Client: The target is an HTH arsR-type domain-containing protein from Cyanobacteriota.

Target sequence: MKRTLELNQLEKLADRFKILSEASRLQILQAICQDERSVSEICDRTKLNQANVSKHLQLLKSAGVVACRRVGICRYYRIIDLDLLDLCSRGDRQIEPES

Starting antibody Fv, with heavy (HC) and light (LC) chains each numbered sequentially: VH: EVQLVESGGGLVQPGGSLRLSCAASGFTSDDKRMNWVRQAPGKGLEWVGEISEGFLSITTHYAESVKGRFTISRDDSKNSLYLQMNSLKTEDTAVYYCARLLVIVDEDGNVHIFVDPWGQGTTVTVSS VL: DIVMTQTPLSLSVTPGQPASISCKSSQSVRNYFGENLLNWVLQKPGQSPQRLIYEASNRFSGVPDRFSGSGSGTDFTLKISRVEAEDVGVYYCMQLKKPYTFGQGTKLEIK

Structure prediction before any mutation:
């Protein structure tokens, strides 16, 4: 069954694809797909500099894709979009949740 | 406060169609995941489907028992959720509820995932 | 589909006494971040479902503190420390990994 989307729904969808259209942001999302991570840990995994990573995380947070949890002076980022988390699971079949 | 009120229930013959509505008051841009849940007479609760506005897509998901026959849609201009039910069967007889799934991030960054509110329900009877 | 199994399916309790309801899932309902995606709802006679507890143990605002939830992964428990007449109804656990599923319900009655 196909969905017929209204223009305002299509515009929202287009804005979301623009957020995902940058390789750096996709690398960051991949780094936090199955764990929350600090900016330092994300930099280590993506090889992106800290300013680049921080900028993208702020954009993703403003878009409601990630959340930031403070632990002392450290900030940890995680994905909160439930549909995006489902895509992470499908793309990484070799890693399963541990009880 | 967000409130959900279902309507459109009634008596319909097998093979017929019916459209249910769920009107929301107090909706915000945060109200992205809406669900239909049904309860057959004397039975437990059964999830029917969800429409969500996730980051990647506006998606619908359905329980296997209704897939291909039921369609969930939204009209944001009317702040309303719909359930189009086609090819109705006697086993679709139930009270139909709408319910919101919400993801909240508190000031400390902790995530809370829950269902609230529930609507009052509307009754669908499929009988010859 | 994750199957949710509640026990007992029916429970008759003297007012003032405790009640305990078990909910077991066929798979873990914990997400990657450790949240247990399990709700408890109450359906009083003739009413729609109403919220009680989310993420296994968090009471919603307005829910009396005699209700408590516990458990993790696959094994969950709802306890009522002192049952009152207004607690009668059917209690359901609901898991929030799609497709969402409910337990069969536990009917609580006063004897």
């Amino acid at each position: 069954m196909k969905r017929t989307l209204e223009l305002n729904q299509l515009e929202k969808l287009a804005d979301r694809f623009k957020i995902l259209s940058e390789a750096s942001r996709l690398q960051i999302l991949q780094a936090i797909c199955q764990d929350e991570r600090s900016v330092s840990e994300i930099c280590d995994r993506t090889k992106l500099n800290q300013a680049n990573v921080s900028k993208h995380l702020q954009l993703l947070k403003s878009a409601g894709v990630v959340a930031c949890r403070r632990v002392g002076i450290c900030r940890y980022y995680r994905i909160i979009d439930l549909d995006l988390l489902d895509l992470c699971s499908r793309g990484d079949r070799q890693i399963e949740p541990e009880s | 406060e967000v409130q959900l009120v279902e309507s459109g229930g009634g008596l319909v013959q097998p093979g017929g169609s019916l459209r249910l509505s769920c009107a929301a008051s107090g909706f915000t841009s945060d109200d992205k995941r809406m669900n239909w849940v049904r309860q057959a007479p004397g039975k437990g609760l059964e999830w029917v489907g969800e429409i969500s506005e996730g980051f990647l897509s506006i998606t619908t998901h359905y329980a296997e028992s209704v897939k291909g026959r039921f369609t969930i849609s939204r009209d944001d201009s009317k702040n309303s959720l719909y359930l189009q039910m086609n090819s109705l069967k006697t086993e679709d007889t139930a009270v139909y509820y709408c319910a919101r799934l919400l993801v909240i991030v508190d000031e400390d960054g902790n995530v809370h995932i829950f269902v609230d509110p529930w609507g009052q329900g509307t009754t669908v009877t499929v009988s010859s | 589909d994750i199957v949710m199994t509640q026990t007992p399916l029916s429970l008759s309790v003297t007012p003032g006494q405790p009640a305990s309801i078990s909910c077991k899932s066929s798979q873990s309902v914990r997400n990657y971040f450790g949240e247990n995606l399990l709700n408890w709802v109450l359906q009083k006679p003739g009413q729609s479902p109403q919220r009680l507890i989310y993420e296994a143990s968090n009471r919603f605002s307005g829910v009396p503190d005699r209700f408590s939830g516990s458990g993790s992964g696959t094994d969950f428990t709802l306890k009522i420390s002192r049952v009152e007449a207004e607690d009668v109804g059917v209690y359901y656990c609901m898991q929030l990994k799609k497709p969402y599923t409910f337990g069969q319900g536990t009917k609580l009655e006063i004897k």

Consultant: The structures are computed, and every effect on binding is an estimate untested by experiment.

Client: Does HC Gly54Tyr strengthen or weaken the complex?

Consultant: It is predicted to weaken it. HC Gly54, in CDR-H2, hydrogen-bonds through its backbone to target Arg16. The tyrosine candidate has no reliable modelled pose, so I can only infer that a rigid ring fits this loop poorly.

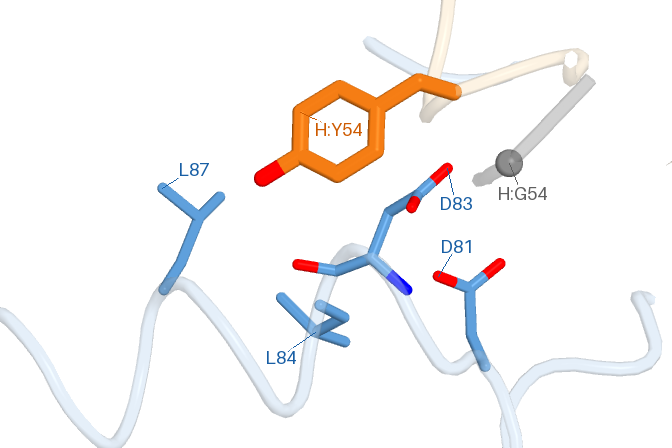
HC Gly54Tyr overlaid on the earlier pose, with the old residue gray, the new one orange, and target Asp81, Asp83, Leu84 and Leu87 blue. Throughout, dashed lines are the polar contacts of just the one model drawn; the text follows the consensus of the predictions, so the two can differ.

Client: Is HC Phe55Asp + HC Gly109Asp a gain or a loss for binding?

Consultant: A predicted loss. HC Phe55 nestles among target Arg16, Ile19, Leu20, Ala63, Val65 and Asp81, while HC Gly109 in CDR-H3 only grazes the target. Burying a charge in that largely nonpolar patch could be costly, but the pose is uncertain and neither swap is isolated.

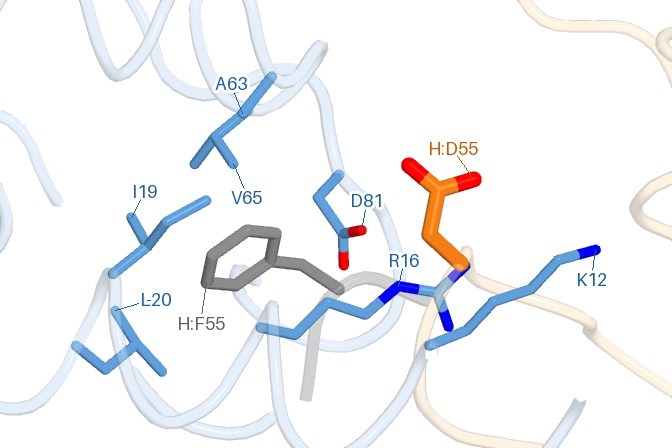
HC Phe55Asp overlaid near target Arg16, Ile19, Leu20 and Val65.

Client: Explain what LC Glu35Gln + LC Lys98Asp does to binding.

Consultant: It is expected to impair it. LC Glu35 forms a salt bridge with target Arg78, and LC Lys98 another with target Asp83. Neutralizing one charge and reversing the other plausibly spoils both, though no dependable structure shows this.

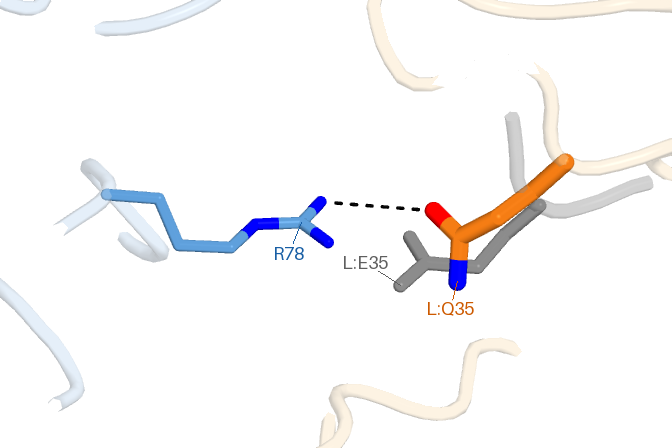
LC Glu35Gln beside target Arg78.

Client: Does HC Val111Tyr bind better or worse than the best design so far?

Consultant: Worse, by prediction. HC Val111 in CDR-H3 rests against target Arg78. Tyrosine may be too large for that space, although its placement is unresolved.

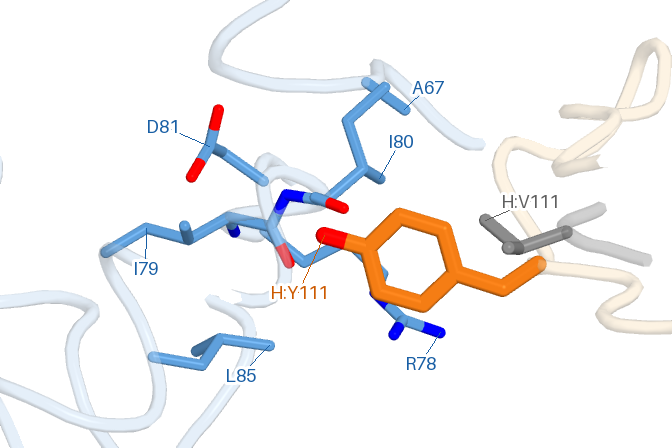
HC Val111Tyr overlaid near target Ala67, Arg78 and Ile80.

Client: Does HC Ser57Arg strengthen or weaken the complex?

Consultant: Neither, as modelled, so the starting design stays. HC Ser57 skims target Leu13 and Asp83, and arginine merely brushes that aspartate without a salt bridge. Elsewhere, HC Asn110 gains contact with target Arg69, to no evident benefit.

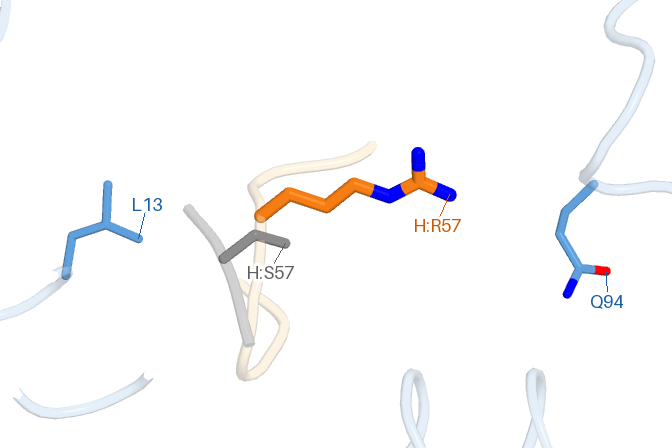
HC Ser57Arg with target Leu13 and Gln94.

Client: In your view, is LC Phe33Gln a gain or a loss?

Consultant: A computed loss. LC Phe33 in CDR-L1 lies against target Asp35, Arg78 and Leu85. The candidate cannot be placed reliably; presumably a flexible, polar glutamine cannot replace the ring's broad packing surface.

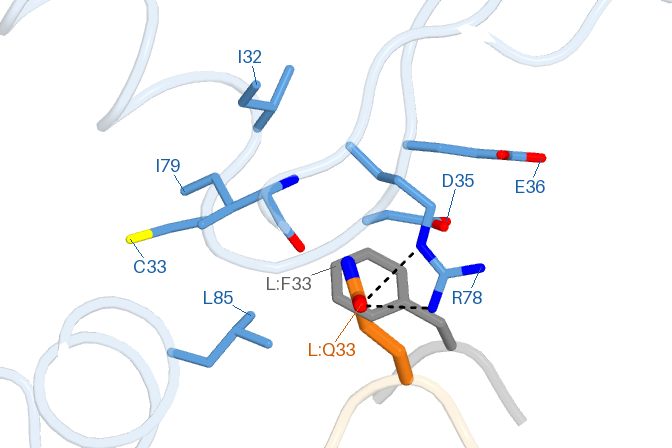
LC Phe33Gln with target Asp35, Arg78 and Leu85.

Client: What does HC Ile58Leu + HC Val103Glu + LC Phe33Glu do to binding?

Consultant: It impairs predicted binding. HC Ile58 touches target Leu5 and Gln9 and makes a backbone hydrogen bond to target Arg3, while HC Val103 meets target Leu82. That valine and the LC Phe33 ring both become acids, which may disrupt packing, but no clear pose emerges and the blame cannot be divided.

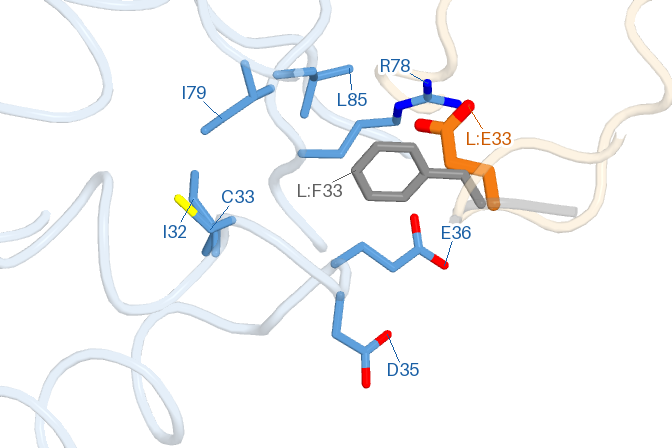
LC Phe33Glu overlaid near target Asp35, Glu36, Arg78 and Leu85.

Client: Tell me whether HC Phe55Tyr + HC Val111Ala leaves binding better or worse.

Consultant: Neither; predicted binding is about equal, and the swaps are not kept. HC Tyr55 still meets target Arg16 and Leu20 and hydrogen-bonds to Asp81, but trades target Ile19, Ala63 and Val65 for Asp83, Leu84 and Leu87. HC Ala111 hardly reaches target Arg78. Among other shifts, HC Arg33 gains a salt bridge to target Asp86 while LC Lys98 loses its own to target Asp83, so gains and losses may cancel.

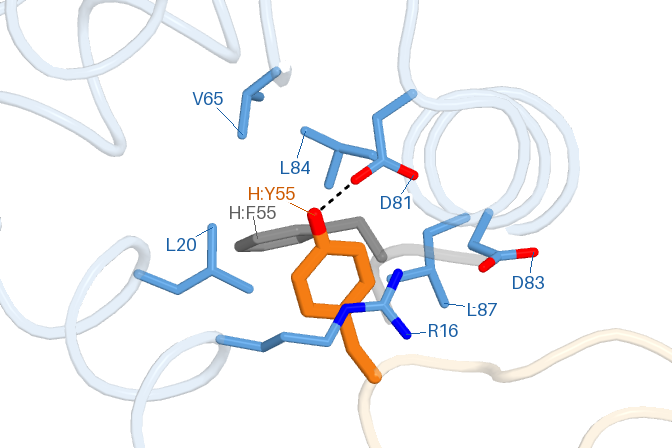
HC Phe55Tyr in the new pose, with target Arg16, Leu20, Asp81 and Leu84.

Client: Does LC Phe33Asp make the complex stronger or weaker?

Consultant: Weaker, the predictions say. There is no trustworthy pose, but the swap removes the ring and probably brings negative charge near target Asp35. Since neutral glutamine also fares worse, lost packing may be explanation enough.

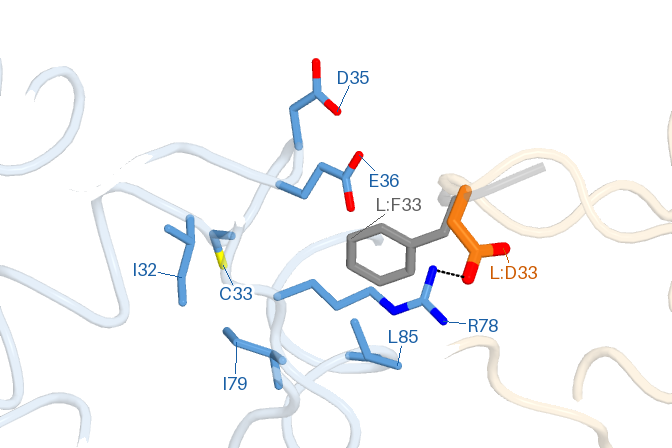
LC Phe33Asp with target Asp35, Glu36, Arg78 and Leu85.

Client: Is HC Thr59Glu + HC Val111Tyr + LC Glu35Tyr a gain or a loss?

Consultant: An expected loss. HC Thr59 lightly touches target Asp83, which could repel a glutamate. LC Glu35Tyr removes the charge paired with target Arg78, and HC Val111Tyr is unfavorable even alone. With the complex unresolved, each swap's share is unknown.

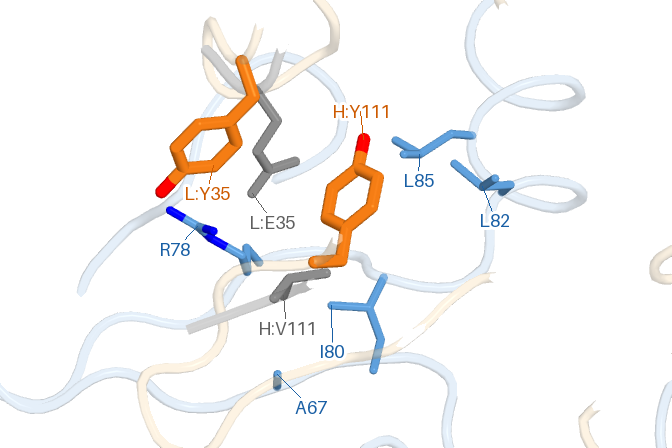
HC Val111Tyr + LC Glu35Tyr with target Arg78, Ile80 and Leu82.

Client: Explain how HC Leu56Tyr + HC Val103Tyr + LC Phe33Asp affects binding.

Consultant: It is predicted to impair it. HC Leu56 sits among target Leu20, Leu84 and Leu87, and HC Val103 against target Leu82. Tyrosines might crowd both sites, but the pose is uncertain and LC Phe33Asp alone already does harm.

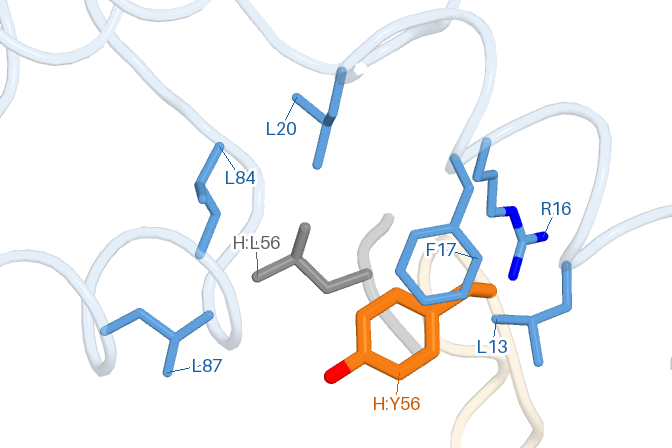
HC Leu56Tyr overlaid near target Leu20, Leu84 and Leu87.

Client: Is LC Lys98Arg better or worse than the best design so far?

Consultant: Better in predicted binding, so it replaces the starting design. LC Lys98 in CDR-L3 pairs with target Asp83, whereas arginine pairs with target Asp86, perhaps through its longer reach and broader charged group. The HC Gly54 backbone gains a hydrogen bond to target Asp83 and HC Val105 meets target Ile80, while HC Glu53 stops packing against target Arg16.

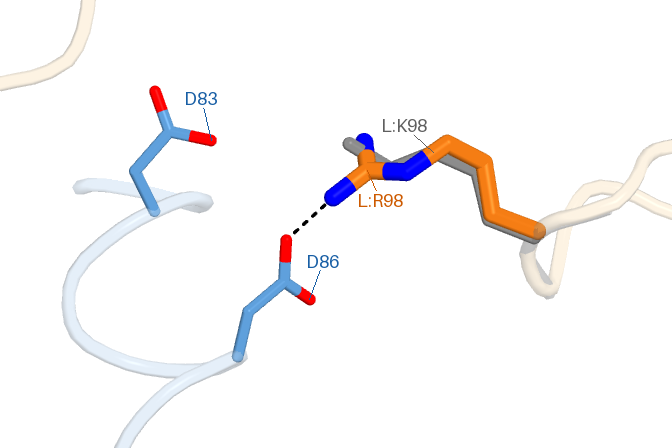
LC Lys98Arg in the new pose, with target Asp83 and Asp86.

Client: Does adding HC Arg33Tyr + HC Gly54Lys + HC Asp108Leu strengthen or weaken the complex?

Consultant: It strengthens the modelled complex, and all three carry forward. In CDR-H1, HC Tyr33 gives up arginine's salt bridges to target Asp83 and Asp86, but stays against target Leu82 and hydrogen-bonds to its backbone. HC Lys54 loses glycine's backbone bonds to target Arg16 and Asp83, and HC Leu108, like the aspartate, only skirts target Arg69 and Arg70. HC Thr59 and HC His61 now engage target Asp83, while HC Phe55 loses its backbone bond to target Asp81. These mixed changes single out no swap for credit.

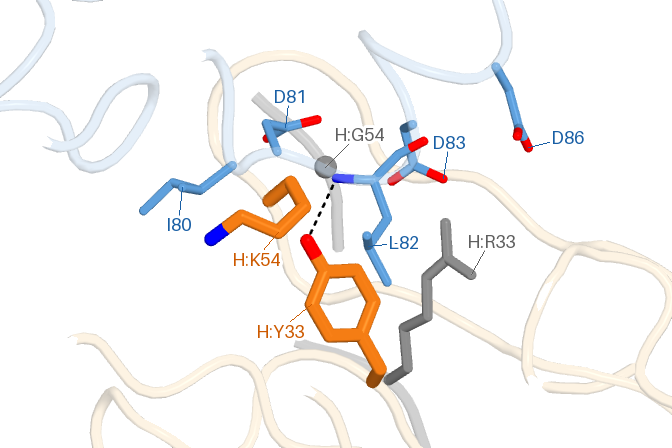
HC Arg33Tyr + HC Gly54Lys with target Asp81, Leu82, Asp83 and Asp86.

Client: Would you call HC Val103Asp + HC Leu108Asp a gain or a loss?

Consultant: A large predicted loss, so neither is kept. The first puts a charge where valine meets nonpolar target Leu82, plausibly a poor match; the second restores an aspartate at the interface's edge. No credible pose results, and their effects are not separated.

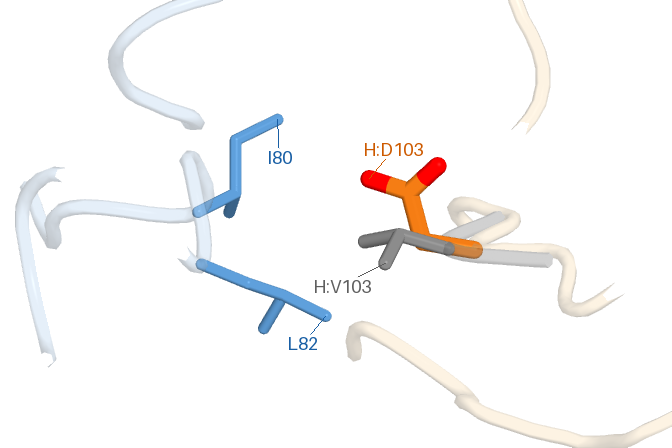
HC Val103Asp overlaid near target Ile80 and Leu82.

Client: Tell me whether HC Lys54Gly + LC Tyr32Lys leaves binding better or worse.

Consultant: Better, as computed, and both are kept. LC Lys32 retains tyrosine's contact with target Gln34 and adds a hydrogen bond to the backbone of target Cys33. HC Gly54, like the lysine, makes little contact. HC Phe55 regains its bond to target Asp81 but leaves target Ala63, HC Lys32 bonds to the backbone of target Gly64, and HC Thr59 and HC His61 release target Asp83. Either swap could be responsible.

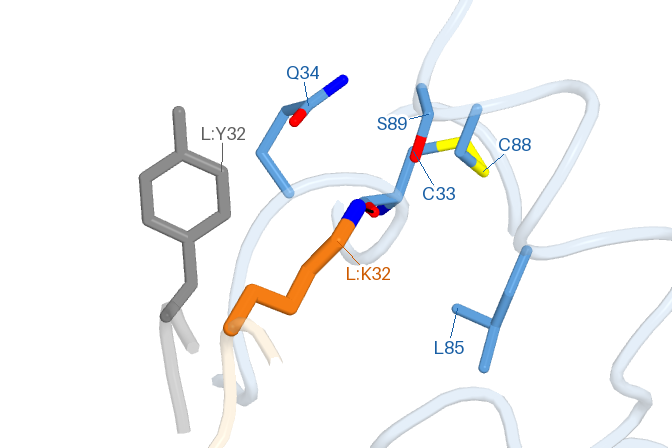
LC Tyr32Lys with target Cys33, Gln34 and Ser89.

Client: Which design is best overall?

Consultant: That candidate, predicted to bind far better than the start, with a confidently modelled interface. Its net swaps are HC Arg33Tyr + HC Asp108Leu + LC Tyr32Lys + LC Lys98Arg.

Its sequence: VH: EVQLVESGGGLVQPGGSLRLSCAASGFTSDDKYMNWVRQAPGKGLEWVGEISEGFLSITTHYAESVKGRFTISRDDSKNSLYLQMNSLKTEDTAVYYCARLLVIVDELGNVHIFVDPWGQGTTVTVSS VL: DIVMTQTPLSLSVTPGQPASISCKSSQSVRNKFGENLLNWVLQKPGQSPQRLIYEASNRFSGVPDRFSGSGSGTDFTLKISRVEAEDVGVYYCMQLKRPYTFGQGTKLEIK

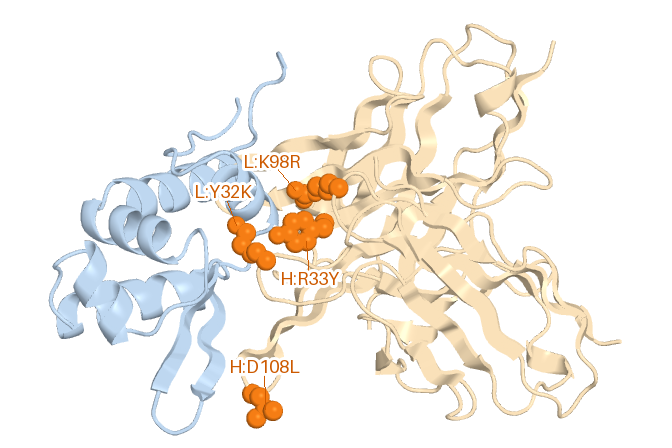
The whole final complex, target pale blue and binder pale orange, with side chains that differ from the start as orange spheres.

Client: What does this target want from a binder?

Consultant: The predictions favor nonpolar packing: an aromatic ring at HC 55 and leucine at HC 56 by target Leu20, valine at HC 103 by target Leu82, a small side chain at HC 111, and phenylalanine at LC 33 against target Arg78 and Leu85.

Around that, they favor an acid at LC 35 for target Arg78, and arginine at LC 98 for target Asp83 and Asp86. HC Tyr33 and LC Lys32 offer hydrogen bonds to the target's backbone, though their support comes from combined swaps.

They disfavor tyrosine at HC 54 or HC 111 and glutamine or acids at LC 33. Less certainly, because other swaps accompany them, they also disfavor acids at HC 55, HC 103 and LC 98.